# An antibody Fv against the strand and helices of toxin RelG

A phenylalanine on the first strand of RelG, a toxin from unclassified Bacteroidales, sits in the middle of the site, between accessible backbone and a hydrophobic patch on the neighbouring helices. The binder is an antibody Fv. Nothing here has been tested at the bench: the structures and all changes in binding are a model's predictions.

Target sequence: MYNVIFSKKAEKMLNKLPNDYYRLIKRHISSLEQNPRPFGYCKLVGSDDKYRIRTGDYRVVYSIKDDVLTVKVIKIDHRSEVYRV

Starting Fv: VH: DVQLQESGPSLVKPSQTLSLTCSVTGDSVQSNKWSWIRKFPGNRLEYMGYVKFFDLTYYNPSLKSRISITRDTSKNQYYLDLNSVTTEDTATYYCANGPLFYWGQGTLVTVSA VL: DIVLTQSPATLSVTPGNSVSLSCRASQSVGKGFHWYQQKSHESPRLLIKYISKRASGIPSRFRGRGRGTRFRLSINSVETEDFGMYFCQQLNTRLPTFGGGTKLEIK

Here is the predicted structure of the unmutated complex.
């Protein structure tokens, strides 16, 4: 079972989430304890240990350290569709 | 450096609620698991439970009808409430982080009439 | 629940000699297996994390090994500061459990 920890940036975002997203993100982050590579995860380009999962309009960016059974939630961002990708 | 410090009464009467506070510095109680462990006379260690992110809890089944673990993220503290204590609950109580790498100094709680 | 059985319960040793402490699990455990030292009137001190990784500041005379259901803590050339209680602990399941401890004492 992995230990999940949060960056300060991710903690601040948790405090701002709407209730429906809070519940959804809660479920997805909690599942990382048992499986840090769930269905729908993606490795971030240019990173050795960073990944993301999509949760509606939000993304959870995290890192995995398998040798110490640790997942760090780095940030939780609202996906913006305002700008070109 | 994570530091944890237990506080609360050292003497509790049978049938009362044992209530302890853990004050955390060097980390946030919002972001991790925060545990309570006790050591009985005779050196037996028992994991009691945790509170973690999203206020999720887990309690040792031997205690689950009597135990409550809560947190206050604004004070960076978390708490143990153990209801209906008996003399068998006399122990040294420790708070610790999720992987149990950092422990408080421990506080002896005696349950006696 | 995973039961951890430590043996022996007490181990008497002359400083300078080497010892090995045993911990057996009732079922297979993964990497979340740790060793702690606890001296009188102190809180537990992490020695070895994740089976074999020494914690910060732990002397190299402490070594952990094992897998599955069998784990050992070795102390090469025991020093006088090493006497005290040693606990194994697993953290792979929702309920962490501890061994009953081994008391290391001077012969």

Binder residues carry HC or LC for the heavy or light chain, and unprefixed residues belong to the target. Numbering is sequential along each chain and follows no antibody scheme.

At the outset, CDR-H1 lies along I5, F6, E11 and N15. In CDR-H2, HC F53 and HC F54 cover the hydrophobic patch while HC K52 pairs with E33. The light chain meets D67 through L69. Each mutant is built on and compared with the incumbent, the best design so far.

## The hydrophobic patch and its charged rim

With HC F53V and LC K31W, predicted affinity falls sharply. In the incumbent, HC F53 rests against V4, F6 and I29, and LC K31 against L69. The mutant cannot be placed reliably on the target. Valine may be too short to fill the ring's space, though the bulky tryptophan could also be responsible.

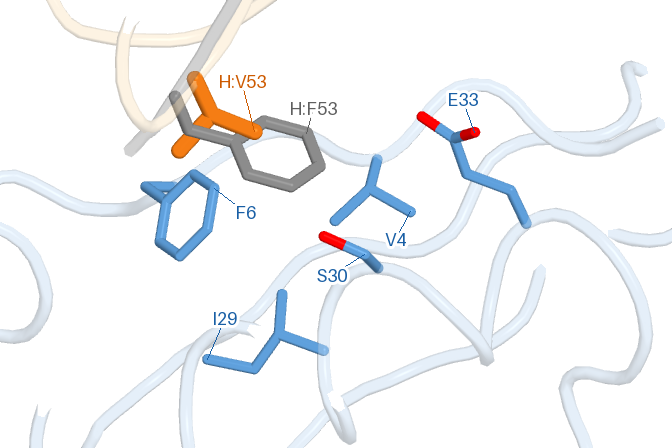
HC F53V beside target V4, F6 and I29, with the old side chain gray, the new one orange and target residues blue. Dashes in these pictures mark polar contacts in a single prediction; the text counts only contacts that most of the models share.

Pairing HC S28R with HC P99R makes predicted binding stronger. HC S28 only grazes E11, whereas the arginine forms a salt bridge with it, lies against K8 and hydrogen bonds to the F6 backbone. In CDR-H3, HC R99 turns a glancing contact with N3 into packing and hydrogen bonds to T70. HC F53 picks up S30, while CDR-H1 gives up its earlier hydrogen bonds to N15 and E11 and a contact with I5. Long side chains seem to reach polar partners that serine and proline cannot. Both swaps are carried forward.

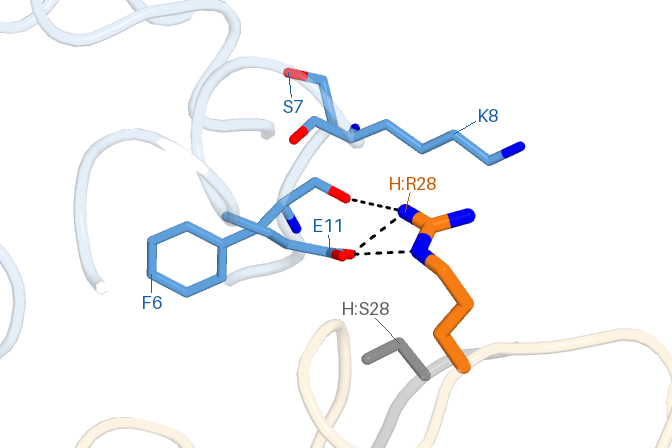
HC S28R with target F6, S7, K8 and E11.

## The D67 loop and the edges of the heavy chain site

The mutant carrying LC Y50R and LC K53R is predicted to bind worse. Beforehand, LC Y50 in CDR-L2 sits on V68 and L69 and hydrogen bonds to the V68 backbone, while LC K53 forms a salt bridge with D67. No dependable binding arrangement emerges afterwards, so extra positive charge near D67 is apparently not enough.

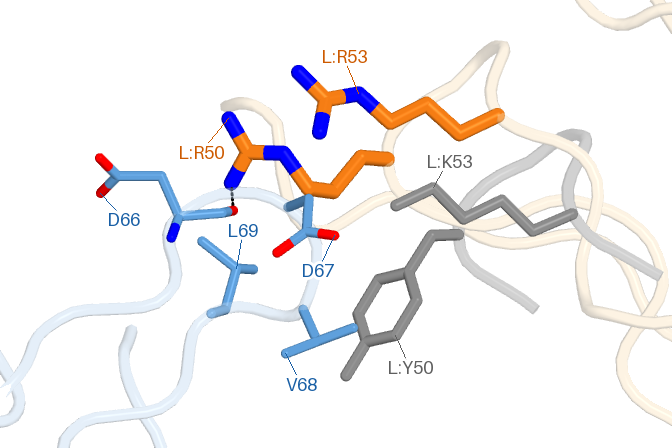
LC Y50R and LC K53R beside target D66, D67, V68 and L69.

Combining the reversion HC R28S with LC T93S weakens predicted binding. The serine loses the arginine's hold on F6, K8 and E11, and restored contacts from HC Q30 to N15 and HC N32 to I5 do not compensate. LC T93 in CDR-L3 merely brushes M1 and its replacement makes no lasting contact, so losing the arginine is the likelier cause.

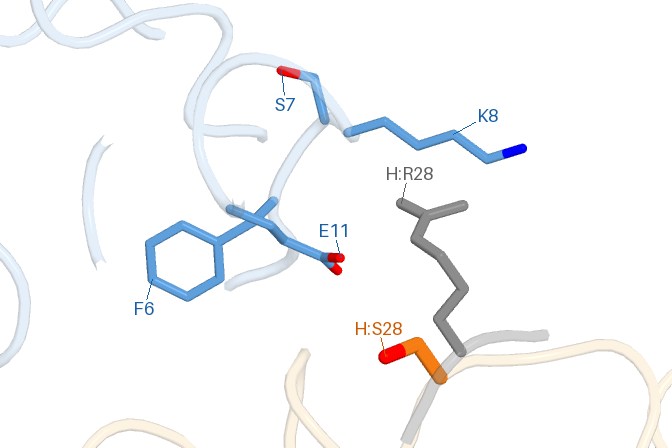
HC R28S next to target F6, S7, K8 and E11.

HC L56S with LC Y50S leaves the Fv far less likely to bind, by the model. The swaps shorten a leucine that leans on K26 and a tyrosine that covers V68 and L69. Removing packing surface in separate places may be too costly, but the complex is too uncertain to apportion blame.

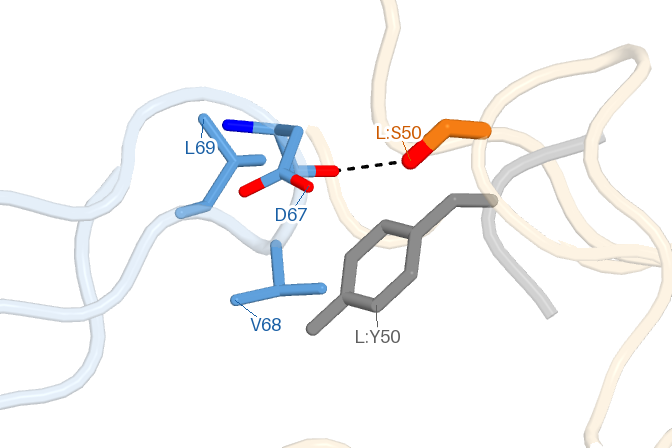
LC Y50S with target D67, V68 and L69.

The modelled interface deteriorates with HC R28V and HC L56Q. The glutamine keeps the leucine's contact with K26 and adds a hydrogen bond to S30. The valine, however, makes no stable contact, and the backbone bond between HC S31 and F6 disappears. Losses around F6 and E11 probably outweigh the new bond.

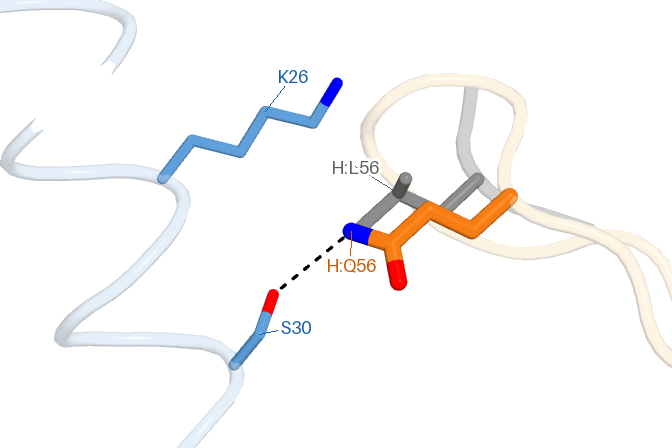
HC L56Q beside target K26 and S30.

For HC R28I plus HC N32R, predicted affinity falls. HC R32 does more than the loosely placed asparagine, lying on I5 and bonding to the F6 backbone, and HC K33 gains a salt bridge to E33. But HC I28 hardly reaches E11, HC S31 loses its backbone bond to F6, and HC F53 slips off S30 and E33. An arginine further along the loop does not appear to substitute for HC R28.

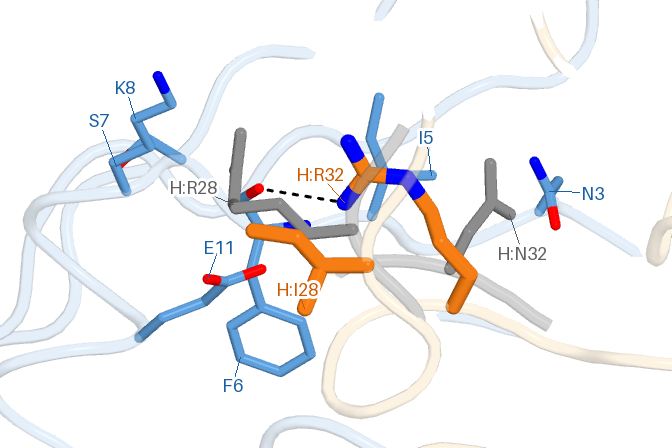
HC R28I and HC N32R along target N3, I5, F6, K8 and E11.

## The surface around F6 and L14

Predicted binding is much weaker with HC R28Q and HC F53R. The first swap removes the charge paired with E11, and the second replaces a ring spanning V4, F6, I29, S30 and E33. The model finds no convincing placement. Putting a charge against that largely nonpolar surface plausibly adds to the cost of losing HC R28.

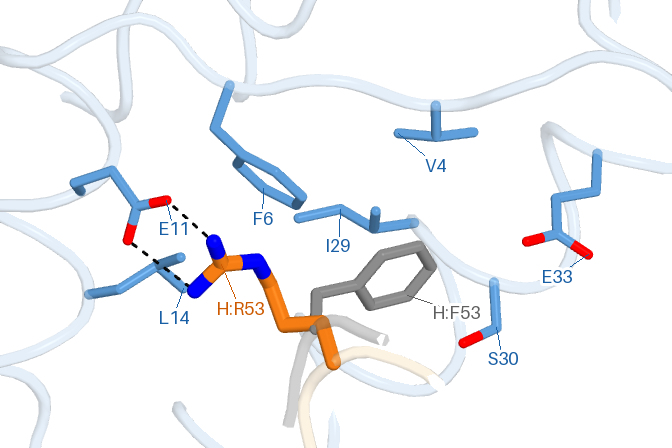
HC F53R among target V4, F6, I29, S30 and E33.

With HC Q30F alone, predicted affinity rises. The glutamine leans only on E11, while the phenylalanine also reaches F6 and L14, probably extending the cover over the hydrophobic patch. Its neighbours adjust: HC N32 gains a backbone-to-backbone bond with V4, and HC S31 settles on I5 and now bonds to the F6 backbone through its side chain. HC F53 loses I29 and HC F54 loses I25, but the net gain belongs to this single swap, which joins the incumbent.

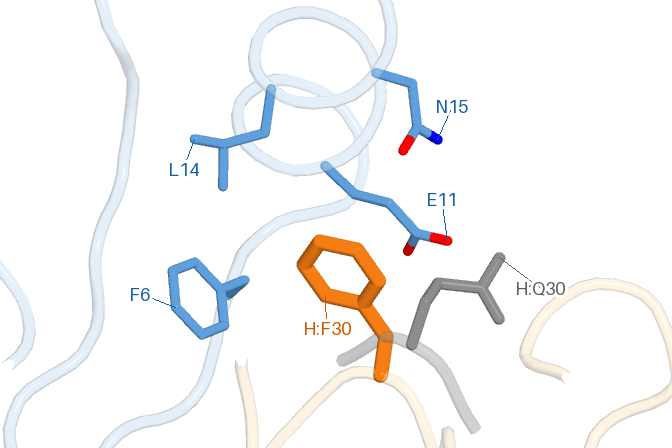
HC Q30F with target F6, E11, L14 and N15.

## CDR-H2 against the helices

HC F53L together with HC F54Y is predicted to bind far worse. In the incumbent, HC F53 covers V4, F6, S30 and E33, and HC F54 nestles among F6, L14, Y22, K26 and I29. The mutant's contacts cannot be trusted. Both swaps look conservative, but leucine gives up the flat ring, and tyrosine may push a hydroxyl into a mostly nonpolar pocket.

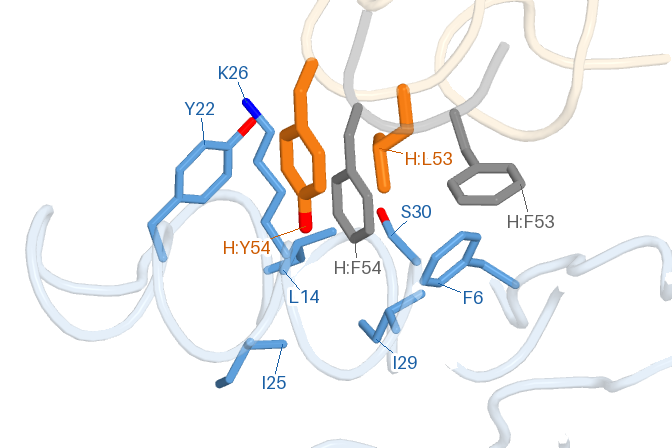
HC F53L and HC F54Y near target F6, L14, Y22, K26 and I29.

When HC F54Q accompanies HC R99H, the modelled interface deteriorates severely. A polar amide replaces the ring in the helical pocket, and a shorter histidine replaces the arginine lying on N3. No well-defined complex results. I suspect the lost hydrophobic packing, although the swaps cannot be separated.

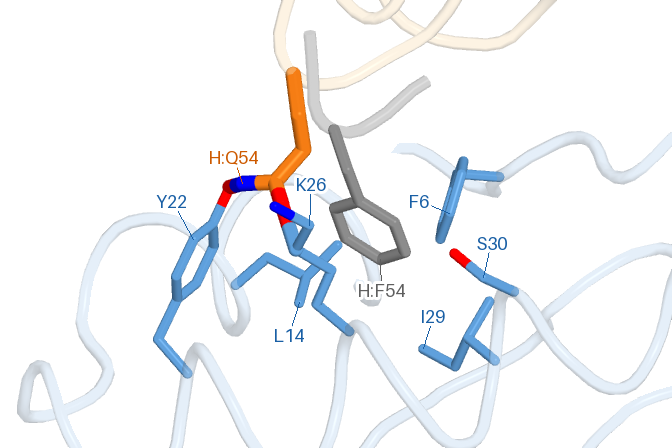
HC F54Q among target F6, L14, Y22, K26 and I29.

HC S31Y and HC F54V bring a large fall in predicted affinity, and the Fv's position becomes uncertain. Valine is hydrophobic but probably cannot span the pocket from F6 to Y22. Tyrosine, meanwhile, may crowd the spot where the small serine touches I5 and bonds to the F6 backbone.

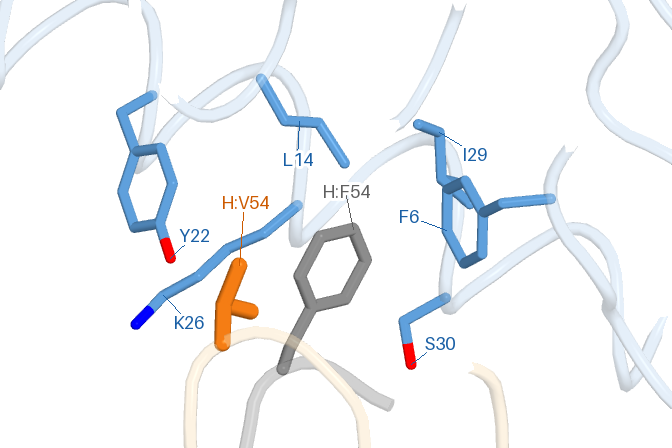
HC F54V facing target F6, L14, Y22, K26 and I29.

## The first strand and its neighbours

By the model, HC S31L with HC R99K is much less likely to bind. Leucine adds bulk beside I5 and has no hydroxyl to offer the F6 backbone. Lysine keeps the charge of the arginine on N3 but lacks its flat end. Either could matter, and there is no reliable geometry to decide between them.

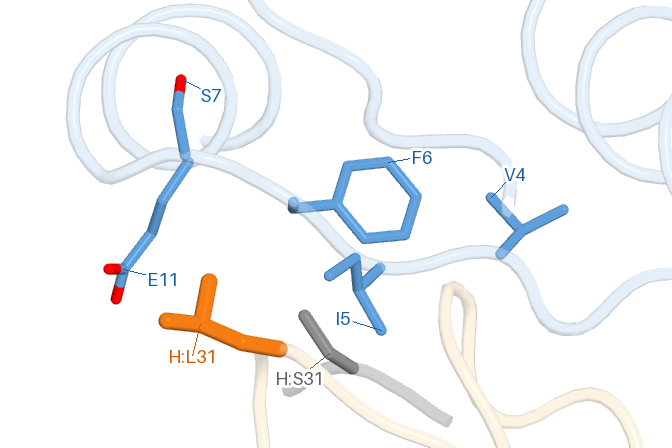
HC S31L beside target V4, I5, F6, S7 and E11.

The modelled interface improves with HC N32S and LC Y50E. The serine keeps the backbone pairing with V4 and trades packing on I5 for a hydrogen bond to N3, while HC R99 gains a bond to the L69 backbone. LC Y50 has no persistent contact in this incumbent, and neither does the glutamate, so contacts do not explain any part it plays. A snugger fit along the strand is a reasonable inference, and both swaps are kept.

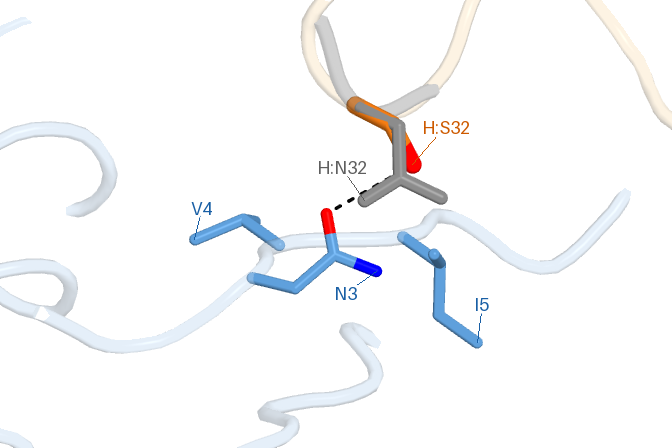
HC N32S with target N3, V4 and I5.

Introducing HC S31M and HC F54M makes predicted binding far weaker. Methionine is longer than the serine tucked against I5 and F6, and floppier than the ring held among L14, Y22 and I29. The mutant has no credible docked position, suggesting that hydrophobicity alone is insufficient at one or both sites.

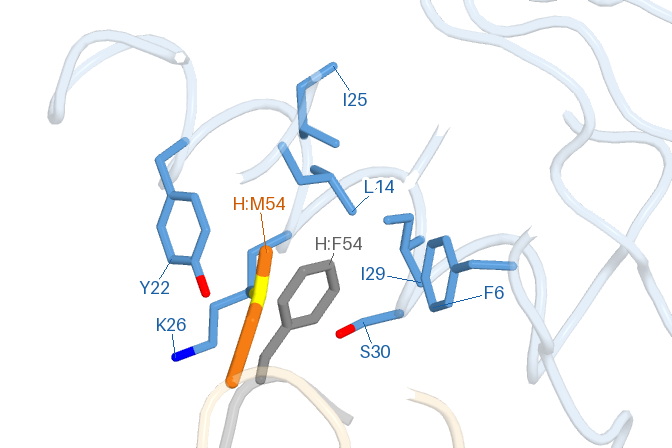
HC F54M surrounded by target F6, L14, Y22, I25, K26 and I29.

An Fv with HC R28K and HC S31Y is predicted to bind much worse. Lysine could in principle still pair with E11, but may not bond to the F6 backbone at the same time, as arginine does. The tyrosine again puts bulk where serine fits close to the strand. With the complex unresolved, both explanations remain tentative.

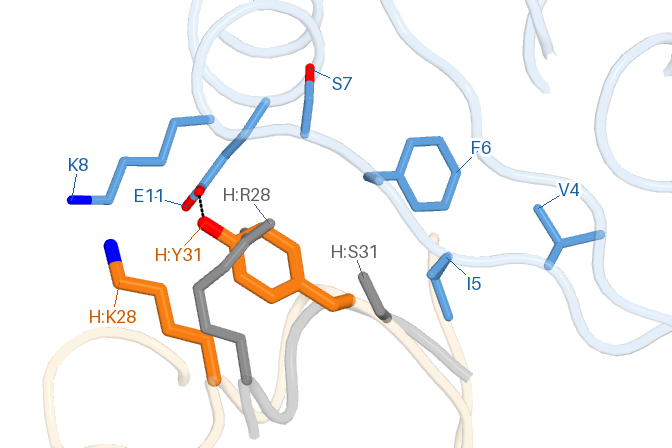
HC R28K and HC S31Y along target I5, F6, K8 and E11.

Predicted affinity falls steeply for HC F30I with HC S32F. Isoleucine retains F6 and E11 but no longer reaches L14. HC F32 preserves the backbone bond to V4, yet only rests on N3 where serine hydrogen bonds to it. These modest contact changes point to reach and polarity, though they may not fully explain so large a drop.

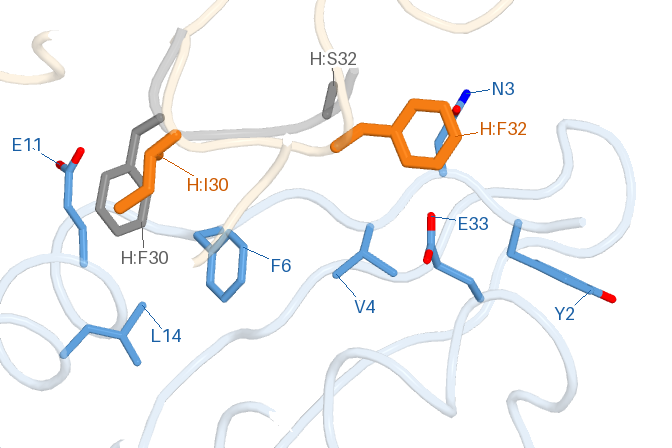
HC F30I and HC S32F with target N3, V4, F6, E11 and L14.

With HC S31A and HC S32R, predicted binding is weaker. Alanine leaves I5 but still holds F6 backbone to backbone. The arginine lies on I5 and forfeits the serine's bonds to N3 and V4. Further away, HC K33 loses E33, HC F54 loses F6 and HC R99 loses its bond to L69, as though disturbing the strand contact shifts the other loops.

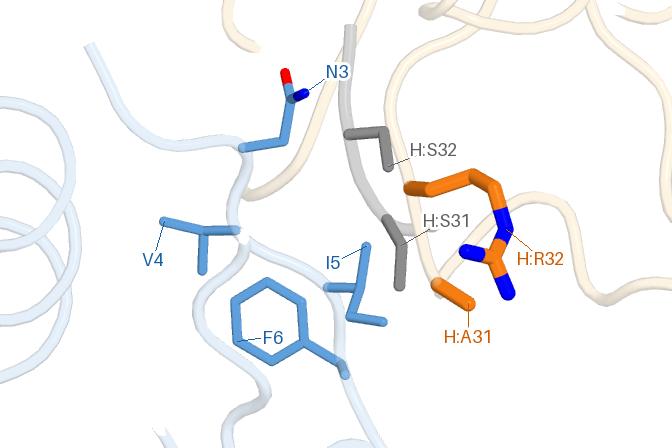
HC S31A and HC S32R beside target N3, V4, I5 and F6.

## The whole interface

The best design carries HC S28R, HC Q30F, HC N32S, HC P99R and LC Y50E. It is predicted to bind far better than the starting Fv, with moderate confidence in the modelled interface.

Final Fv: VH: DVQLQESGPSLVKPSQTLSLTCSVTGDRVFSSKWSWIRKFPGNRLEYMGYVKFFDLTYYNPSLKSRISITRDTSKNQYYLDLNSVTTEDTATYYCANGRLFYWGQGTLVTVSA VL: DIVLTQSPATLSVTPGNSVSLSCRASQSVGKGFHWYQQKSHESPRLLIKEISKRASGIPSRFRGRGRGTRFRLSINSVETEDFGMYFCQQLNTRLPTFGGGTKLEIK

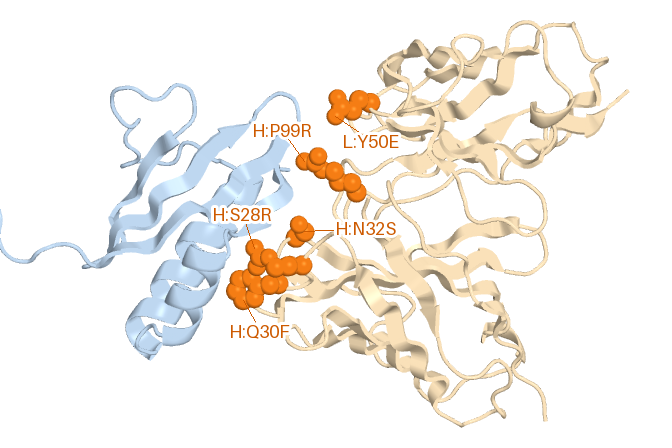
The whole final complex, with the target pale blue, the binder pale orange and side chains that differ from the start as orange spheres.

The predictions favor a heavy chain that follows RelG's first strand while covering the adjacent hydrophobic patch. For the patch, they favor phenylalanine at HC 30, HC 53 and HC 54, gathered around F6. Along the strand, they favor serine at HC 31 and HC 32, which hydrogen bond to N3 and the backbone of V4 and F6. The rim suits long, positive side chains: HC R28 at E11, HC K33 and HC K52 at E33, and HC R99 at the backbone of V68 and L69. The light chain ends with no steady contact.

Only HC Q30F is tested alone, so the other preferences rest on paired swaps and modelled contacts. Within that limit, the predictions argue against replacing HC R28, putting bulky side chains at HC 31 or HC 32, or exchanging those phenylalanines for smaller, more flexible or more polar residues.